A lysine on a surface loop of the acyl-CoA-binding protein from Deinococcus sits among the aspartates of an antibody's light chain. That protein is our target, and the binder is the antibody's variable fragment. Every structure and binding effect here comes from computation, with nothing measured.

Target sequence: MTSDIQAAFVRAQQDAQTLSKKPSNDVMLRLYALYKQGSGGDAGTERPGGFDFVGAAKYDAWDALRGKSTEDAQREYIELVRSLQAGS

Starting binder: VH: EVQLVESGGGLIQPGGSLRLSCAASGLTFDFDRMSWVRQAPGKGLEWVSVLGWGGFTNYAGSVKGRFTISRDNSKNTLYLQMNSLRAEDTAVYYCARGDMLLFIDVWGQGTTVTVSS VL: DIQMTQSPSSLSASVGDRVTITCRASQSIDDDLNWYQQKPGKAPKLLIYAASSLQSGVPSRFSGSGSGTDFTLTISSLQPEDFATYYCQQDGRLPGFTFGPGTKVDIK

The two are predicted to dock like this:
């Protein structure tokens, strides 16, 4: 069961990179956040500062998932990628 | 700070092989897309290959089957193995990092490959 | 695959001029268009991402606009350090990303 989710999570990571059309920036941020949460859990405390707007957006999206289990993040990542494949 | 330093370029005969290295510092390859981009003398930029997250790789049609992108995480180094080299592969080869938005925000300084008899 | 074109291929301009460079994609790429500056013997440098977003450390005289298939890079008042070649690049359609052929901006 757990190994099936991990395998599906790894496959979904590759499938996200073969979509014919790149997802919107909001969807890309959500994919990033779910990937980070599903791979390593909660964001650390160091938020990018200054004029690193992309880095700050990435951190904020990841930090918004604080407390979500790695397995739940992996499931949500898989579901999001599958929905993007279906709607392509 | 992220830095990319290419090496391994040189003069090689047609049909030969060469391996380029790109030493990265100040980054992890978590969600980033690492790329090779080349520029022939007096010409524009041409994407060659990408290594993404989850082991994803892709290649431009002109190099598919001849070039292989890979990574050694213990050395934090990206590679481009180039086989069956042709004169049209002559170029400066740049190592490049693409963000999750797929743009390239960090470039190395390039390494020159010359394929000539 | 998506083909990218740029216009003009080259131009001559004076310091202080307003410079406009256009880029066209063969099919819609939404706002997934980036602009790079390259000086001779140097690696390219990112200027604009997502059609109109200014990269950190890039002067505000650079701006980008457009969506779909037609995009514009504008330099509002050309400076001596802006003489370079400018490339557009799409990253909205797989299997890879595609560069335009470049626009050379020379001193008049």
């Amino acid at each position: 069961m757990t190994s099936d989710i991990q395998a599906a999570f790894v496959r979904a990571q590759q499938d996200a990179q073969t979509l014919s059309k790149k997802p919107s920036n909001d969807v890309m941020l959500r994919l990033y956040a779910l990937y980070k949460q599903g791979s390593g859990g909660d964001a650390g405390t160091e938020r990018p500062g200054g004029f690193d707007f992309v880095g700050a957006a990435k951190y904020d999206a990841w930090d918004a998932l604080r407390g979500k289990s790695t397995e739940d993040a992996q499931r949500e990542y898989i579901e999001l990628v599958r929905s993007l494949q279906a709607g392509s | 700070e992220v830095q990319l330093v290419e090496s391994g370029g040189g003069l090689i005969q047609p049909g030969g092989s060469l391996r380029l290295s790109c030493a990265a510092s100040g980054l992890t390859f978590d969600f980033d897309r690492m790329s090779w981009v080349r520029q022939a003398p007096g010409k524009g930029l041409e994407w060659v290959s990408v290594l993404g997250w989850g082991g994803f790789t892709n290649y431009a049609g002109s190099v598919k089957g001849r070039f292989t992108i890979s990574r050694d995480n213990s050395k934090n180094t990206l590679y481009l193995q180039m086989n069956s080299l042709r004169a049209e592969d002559t170029a400066v080869y740049y190592c490049a990092r693409g963000d999750m938005l797929l743009f390239i925000d960090v470039w190395g300084q390039g390494t020159t490959v010359t394929v000539s008899s | 695959d998506i083909q990218m074109t740029q216009s003009p291929s080259s131009l001559s301009a004076s310091v202080g001029d307003r410079v406009t460079i256009t880029c066209r994609a063969s099919q819609s790429i939404d706002d997934d268009l980036n602009w790079y500056q390259q000086k001779p013997g140097k690696a390219p440098k990112l200027l604009i991402y997502a059609a109109s977003s200014l990269q950190s450390g890039v002067p505000s005289r650079f701006s980008g606009s457009g969506s779909g298939t037609d995009f514009t890079l504008t330099i509002s008042s050309l400076q001596p350090e802006d003489f370079a070649t400018y490339y557009c690049q799409q990253d909205g359609r797989l299997p890879g990303f595609t560069f335009g052929p470049g626009t050379k901006v020379d001193i008049k």

Binder residues carry H: for heavy or L: for light, numbered sequentially along each chain, and target residues have no prefix. The loop lysine, Lys22, starts out forming salt bridges with L:Asp32 and L:Asp91. The heavy chain mainly covers the neighbouring helices, from Gln13 to Thr18 and around Met28, Tyr32 and Lys58. Each round mutates the incumbent, the best design so far.

How does H:p.Arg33Glu + L:p.Tyr49Asn rate as a change to binding? Very harmful, the prediction says. Beforehand, H:Arg33 only grazes Gln17, and the framework residue L:Tyr49 only grazes Val54. The mutant cannot be placed on the target with confidence, so there are no new contacts to read. Either the charge reversal or the lost ring could be responsible.

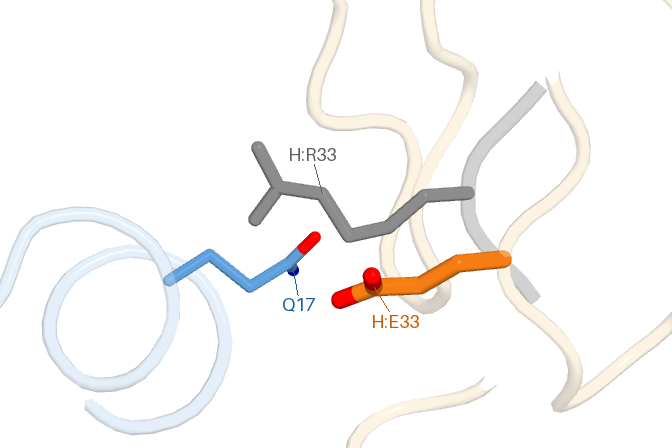
H:p.Arg33Glu beside Gln17, with the old side chain gray, the new one orange and the target blue. Dashes in these pictures mark polar contacts in a single prediction; the text follows the consensus of the predictions, so the two can differ.

Is H:p.Gly52Glu likely to make the binder stickier? No, it is predicted to be far less sticky. The glycine in CDR-H2 hardly meets Gln17, whereas glutamate presses against it. Nearby, H:Trp53 loses hydrogen bonds to Gln17 and Tyr77, and the H:Gly54 backbone switches from Gln14 to Gln17. The added bulk seems to push the loop out of position.

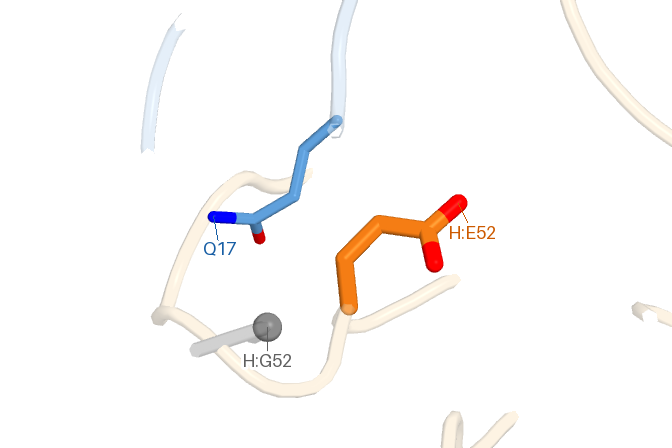
H:p.Gly52Glu with the target's Gln17.

Weaker or stronger: the binder with H:p.Phe56Trp? Weaker, as modelled. Both rings lie against Gln17 and Thr18, so the contacts do not explain the drop. The larger indole may simply fit this helix surface less comfortably.

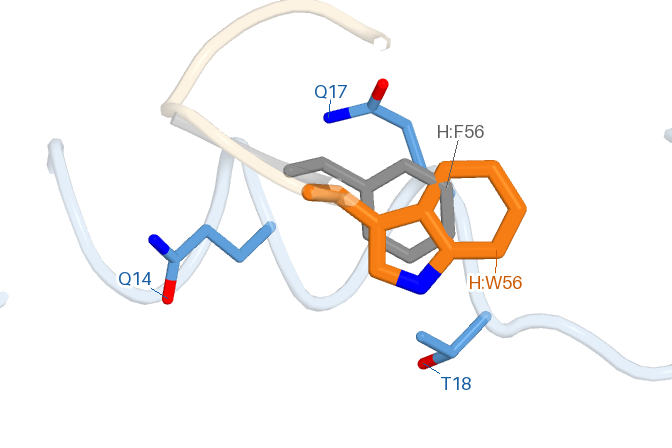
H:p.Phe56Trp with Gln14, Gln17 and Thr18.

What does H:p.Met100Val + L:p.Asp32Asn do for binding? It is predicted to help, and the pair enters the incumbent. In CDR-H3, valine keeps methionine's contacts with Met28, Tyr32 and Lys58 but lets go of Leu29, while H:Leu102 gains Met28. Asparagine gives up the salt bridge to Lys22, and L:Leu94 leaves Thr18. L:Arg93 also moves away from Lys21, ending a close approach of positive charges. Less repulsion or a more compact hydrophobic fit could explain the gain, but neither mutation is tested alone.

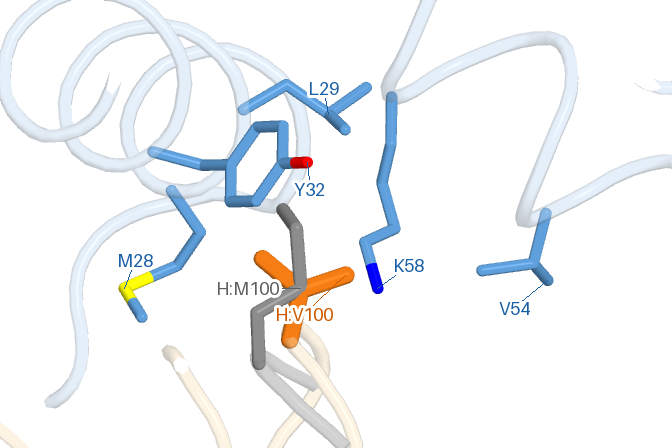
H:p.Met100Val with Met28, Leu29, Tyr32, Val54 and Lys58.

Should H:p.Phe56His give a stickier binder? No, the model expects a much less sticky one. Histidine keeps phenylalanine's contact with Gln17 but loses Thr18, and H:Leu102 comes off Met28. A smaller, more polar ring probably covers this patch poorly. With tryptophan also falling short, aromatic character alone appears insufficient.

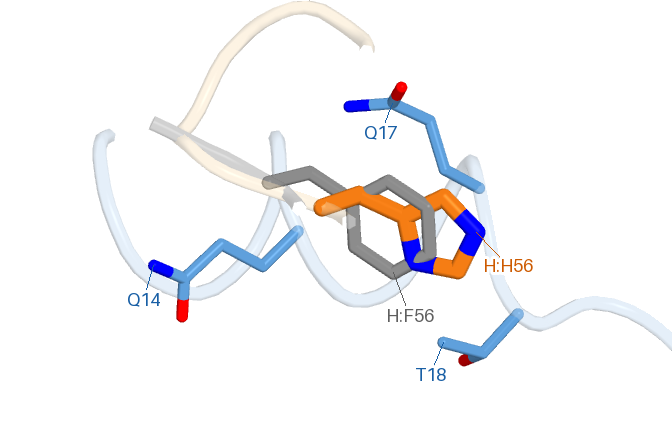
H:p.Phe56His with Gln14, Gln17 and Thr18.

Does L:p.Leu94Phe weaken or strengthen binding? Neither, by the computation, and leucine stays. In this incumbent the CDR-L3 leucine rests on Gln17, while phenylalanine lies against Leu19, Lys21 and Lys22. It seems to trade one surface for another of similar value.

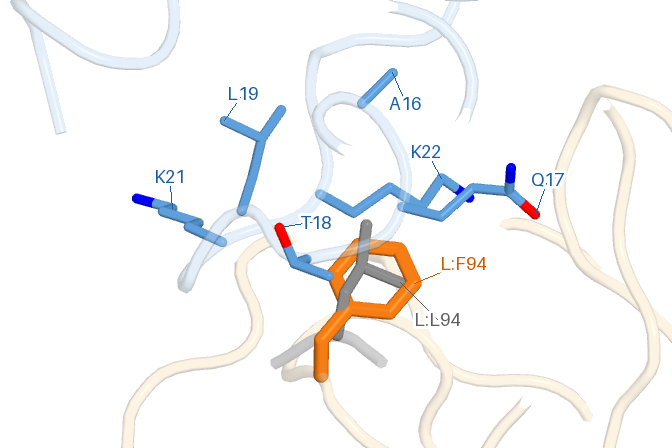
L:p.Leu94Phe with Gln17, Leu19, Lys21 and Lys22.

How should we rate H:p.Ile104Met + L:p.Pro95Ala? Beneficial, in the prediction, and both mutations carry forward. Neither residue at H:104 has a lasting target contact. At L:95, proline only skims Gln17, but alanine makes a backbone-to-backbone hydrogen bond with it. Replacing proline frees an amide NH and relaxes the backbone, which could allow that bond. H:Arg33 also gains a hydrogen bond to Gln17, H:Phe56 reaches Gln14 and H:Leu101 meets Val54, though H:Leu102 leaves Met28. Alanine offers the more visible explanation, but an indirect contribution from methionine remains possible.

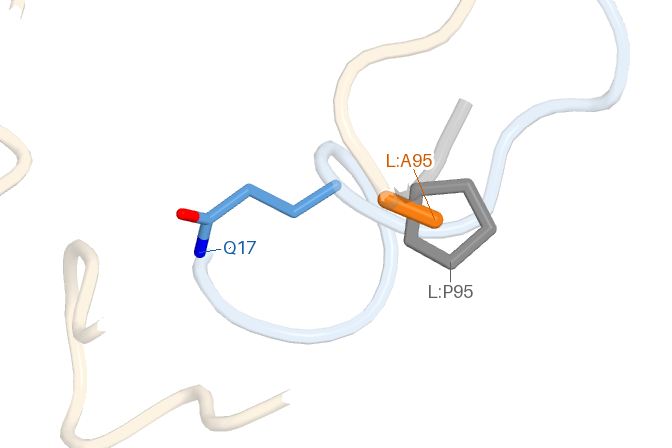
L:p.Pro95Ala with the target's Gln17.

Will L:p.Gly92Ser make the binder stickier? No, predicted binding is about the same, so the incumbent keeps glycine. Serine preserves the backbone-to-backbone hydrogen bond with Lys22. That lysine also picks up a contact from H:Phe103 and a hydrogen bond from L:Asn32, to no evident benefit. The position can apparently accept a side chain.

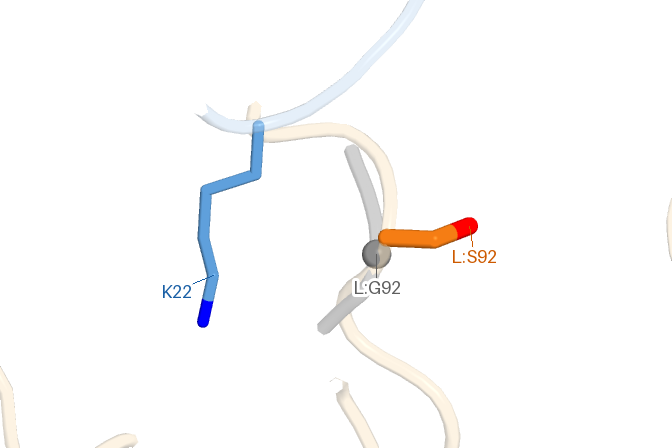
L:p.Gly92Ser with the target's Lys22.

Weaker or stronger with H:p.Gly54Pro + L:p.Leu94Ala? Far weaker, by prediction. In the incumbent, the H:Gly54 backbone hydrogen-bonds to Gln13 and Gln14, and L:Leu94 now nestles against Gln17, Lys22 and Met28. The mutant yields no reliable bound structure. Proline restricts the backbone and lacks an amide NH, while alanine removes most of leucine's hydrophobic surface, so either could do damage.

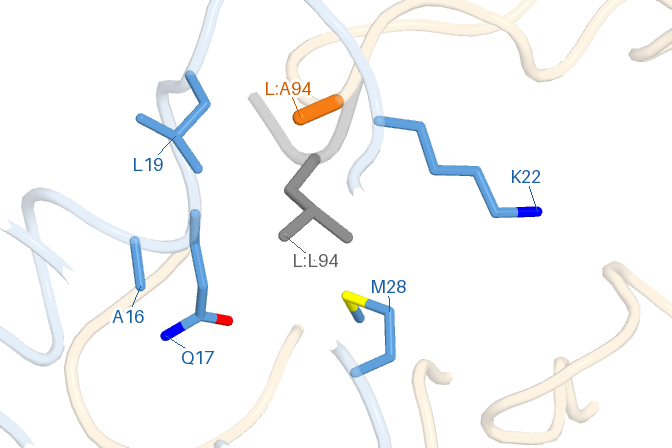
L:p.Leu94Ala with Gln17, Lys22 and Met28.

What is the verdict on H:p.Gly54Arg + L:p.Arg93His? Very harmful, as computed. Histidine at L:93 retains arginine's hydrogen bond to the Ser20 backbone. The new H:Arg54 lies along Val10 and Gln13, hydrogen-bonds to Gln13 and keeps the backbone bond to Gln14. However, H:Arg33 loses its bond to Gln17 and H:Phe56 loses Gln14. Making room for arginine may disturb these neighbours, though the paired change prevents firm blame.

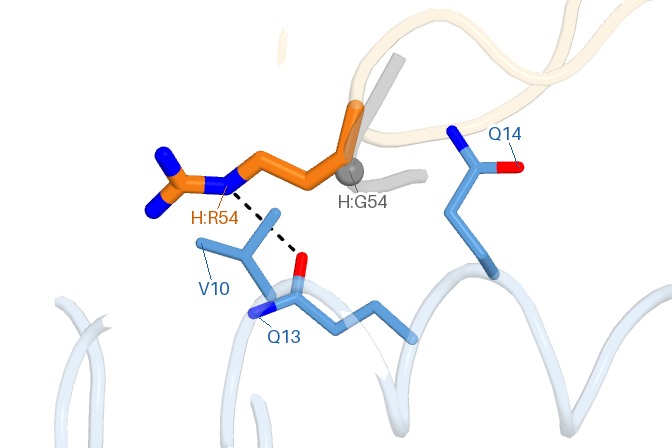
H:p.Gly54Arg with Val10, Gln13 and Gln14.

Is the binder likely to be stickier with H:p.Trp53Leu + H:p.Val100Asp? No, far less sticky in the model. Leucine keeps tryptophan's backbone bond to Gln17, but its side chain rests on Gln13 and Tyr35 instead. Aspartate forms a salt bridge with Lys58 and abandons valine's packing against Met28, Tyr32 and Lys58. H:Leu101 shifts from Asn25 and Val54 to Met28. A charge is plausibly a poor substitute for hydrophobic cover here, although losing the tryptophan may matter as much.

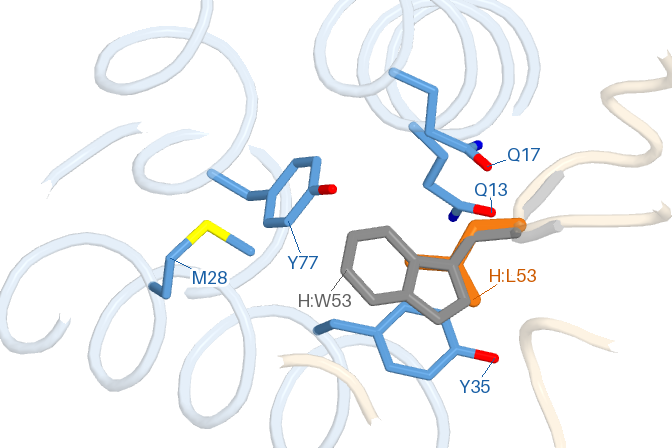
H:p.Trp53Leu with Gln13, Gln17 and Tyr35.

Does H:p.Asp30Asn + H:p.Phe56Val leave binding weaker or stronger? Much weaker, the computation suggests. Asparagine preserves the backbone hydrogen bond from H:30 to Tyr35. Valine holds on to Gln14 and Gln17 but misses Thr18, as histidine did. The backbone bonds from H:Gly54 to Gln13 and Gln14 disappear, along with the bond from L:Arg93 to Ser20. The earlier substitutions at H:56 make valine a reasonable suspect, without clearing asparagine.

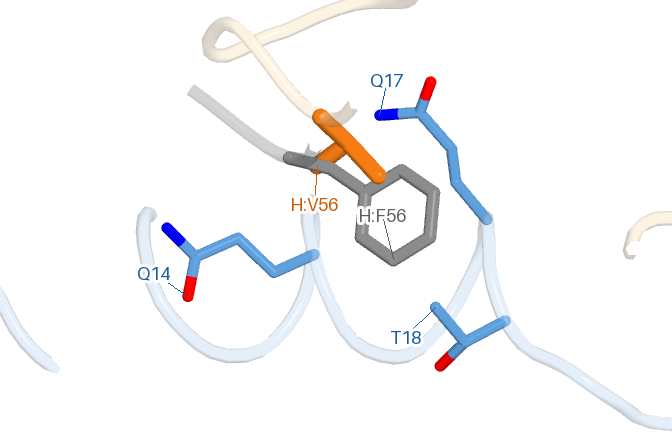
H:p.Phe56Val with Gln14, Gln17 and Thr18.

How does L:p.Leu94Val rate? Harmful, according to the prediction. The shorter side chain keeps Gln17 and gains Leu19, but no longer reaches Lys22 or Met28. Both H:Arg33 and L:Ala95 lose their hydrogen bonds to Gln17. Since phenylalanine was tolerated in an earlier incumbent, this spot seems to need at least leucine's reach.

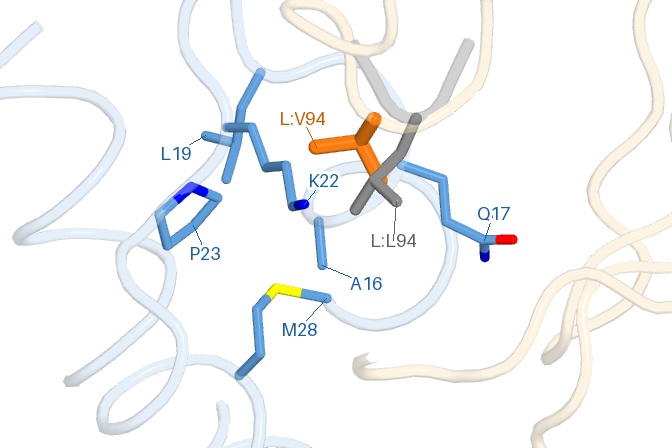
L:p.Leu94Val with Gln17, Leu19, Lys22 and Met28.

Can H:p.Gly55Lys make the binder stickier? No, modelled binding is essentially unchanged, and the mutation is not kept. Lysine, like glycine, only brushes Gln14, so its side chain probably points toward solvent. The neighbouring H:Gly54 loses its backbone bond to Gln13 at little apparent cost.

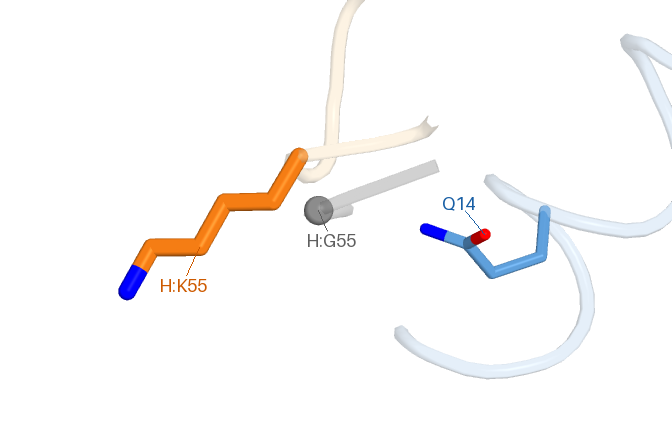
H:p.Gly55Lys with the target's Gln14.

Weaker or stronger: the binder with L:p.Gly92Tyr? Stronger, as predicted, and this becomes the incumbent. The backbone bond with Lys22 survives, and tyrosine adds packing against Lys21. Below its charged tip, lysine has a hydrocarbon stem that suits an aromatic ring. Serine is presumably too short to reach it, which would explain its neutral result.

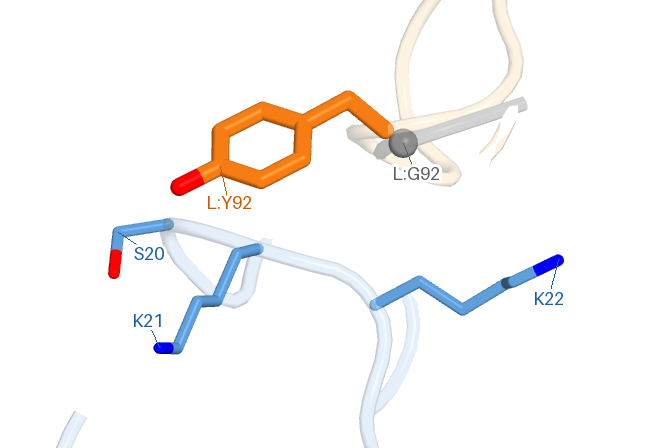
L:p.Gly92Tyr with Ser20, Lys21 and Lys22.

What does H:p.Gly54Gln do to binding? It is predicted to hurt. Glutamine leans on Val10 and Gln13 and keeps the backbone bond to Gln14, but not the one to Gln13. H:Trp53 gains contact with Gln13, yet H:Val100 leaves Tyr32 and L:Ala95 loses its bond with Gln17. Such distant losses suggest that a side chain here shifts how the whole binder sits.

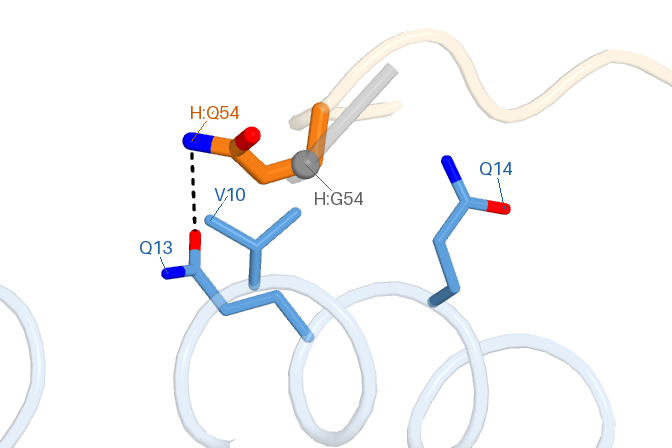
H:p.Gly54Gln with Val10, Gln13 and Gln14.

Is H:p.Gly54His likely to give a stickier binder? No, the prediction is far less sticky. Histidine contacts Val10 and Gln13 and hydrogen-bonds to Gln13, the backbone bond to Gln14 remains, and H:Asp32 gains a salt bridge with Lys58. Against that, H:Arg33 and L:Ala95 lose their bonds to Gln17, and H:Phe56 loses Gln14. As with arginine and glutamine, local gains appear to come at the expense of the wider fit.

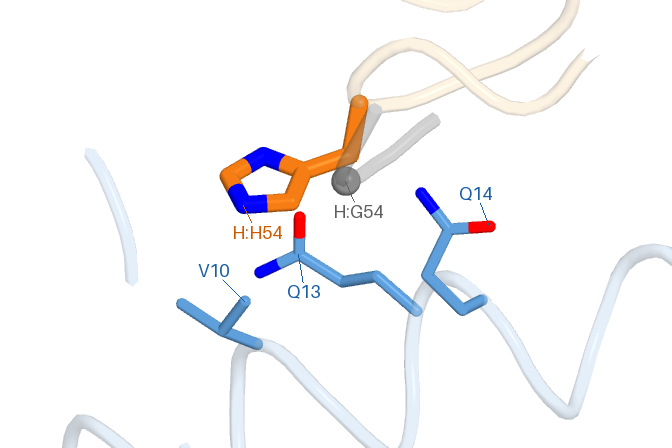
H:p.Gly54His with Val10, Gln13 and Gln14.

The best design overall carries H:p.Met100Val + H:p.Ile104Met + L:p.Asp32Asn + L:p.Gly92Tyr + L:p.Pro95Ala. Its interface is modelled with confidence, and it is predicted to bind far better than the start.

Final binder: VH: EVQLVESGGGLIQPGGSLRLSCAASGLTFDFDRMSWVRQAPGKGLEWVSVLGWGGFTNYAGSVKGRFTISRDNSKNTLYLQMNSLRAEDTAVYYCARGDVLLFMDVWGQGTTVTVSS VL: DIQMTQSPSSLSASVGDRVTITCRASQSIDDNLNWYQQKPGKAPKLLIYAASSLQSGVPSRFSGSGSGTDFTLTISSLQPEDFATYYCQQDYRLAGFTFGPGTKVDIK

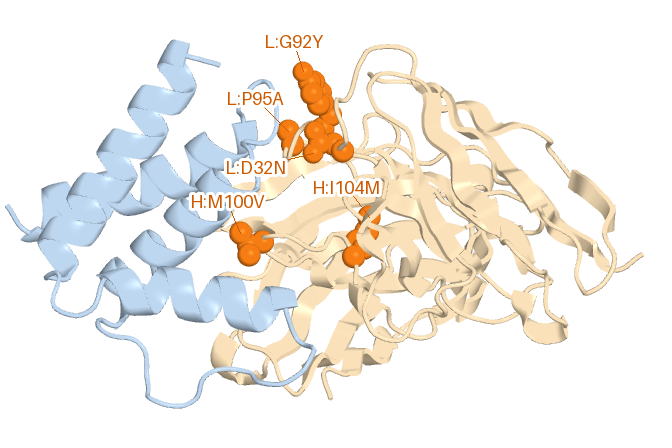
The final complex, with the target pale blue, the binder pale orange and side chains that differ from the start as orange spheres.

So what does this target want? The predictions favor a binder that surrounds Gln17, with hydrogen bonds from H:Arg33 and the backbones of H:Trp53 and L:Ala95, and packing from H:Trp53, H:Phe56 and L:Leu94. Phenylalanine is the best option tried at H:56, where it extends to Thr18, and L:94 prefers a hydrophobic side chain no shorter than leucine. Glycine is favored at H:52 and H:54, close against the helix, while H:55 tolerates lysine.

On the target's loop, the favored design pairs L:Asp91 with Lys22 and sets an aromatic ring at L:92 against Lys21. Across Met28, Leu29, Tyr32, Tyr35 and Val54 it lays hydrophobic side chains, chiefly H:Phe31, H:Val100, H:Leu101 and H:Leu102, with H:Asp99 meeting the charge of Lys58. The computed results argue against crowding the glycines at H:52 and H:54, shrinking H:56 or L:94 and, less certainly, putting a charge at H:100. An extra contact or salt bridge seems a poor bargain when it loosens the hold on Gln17.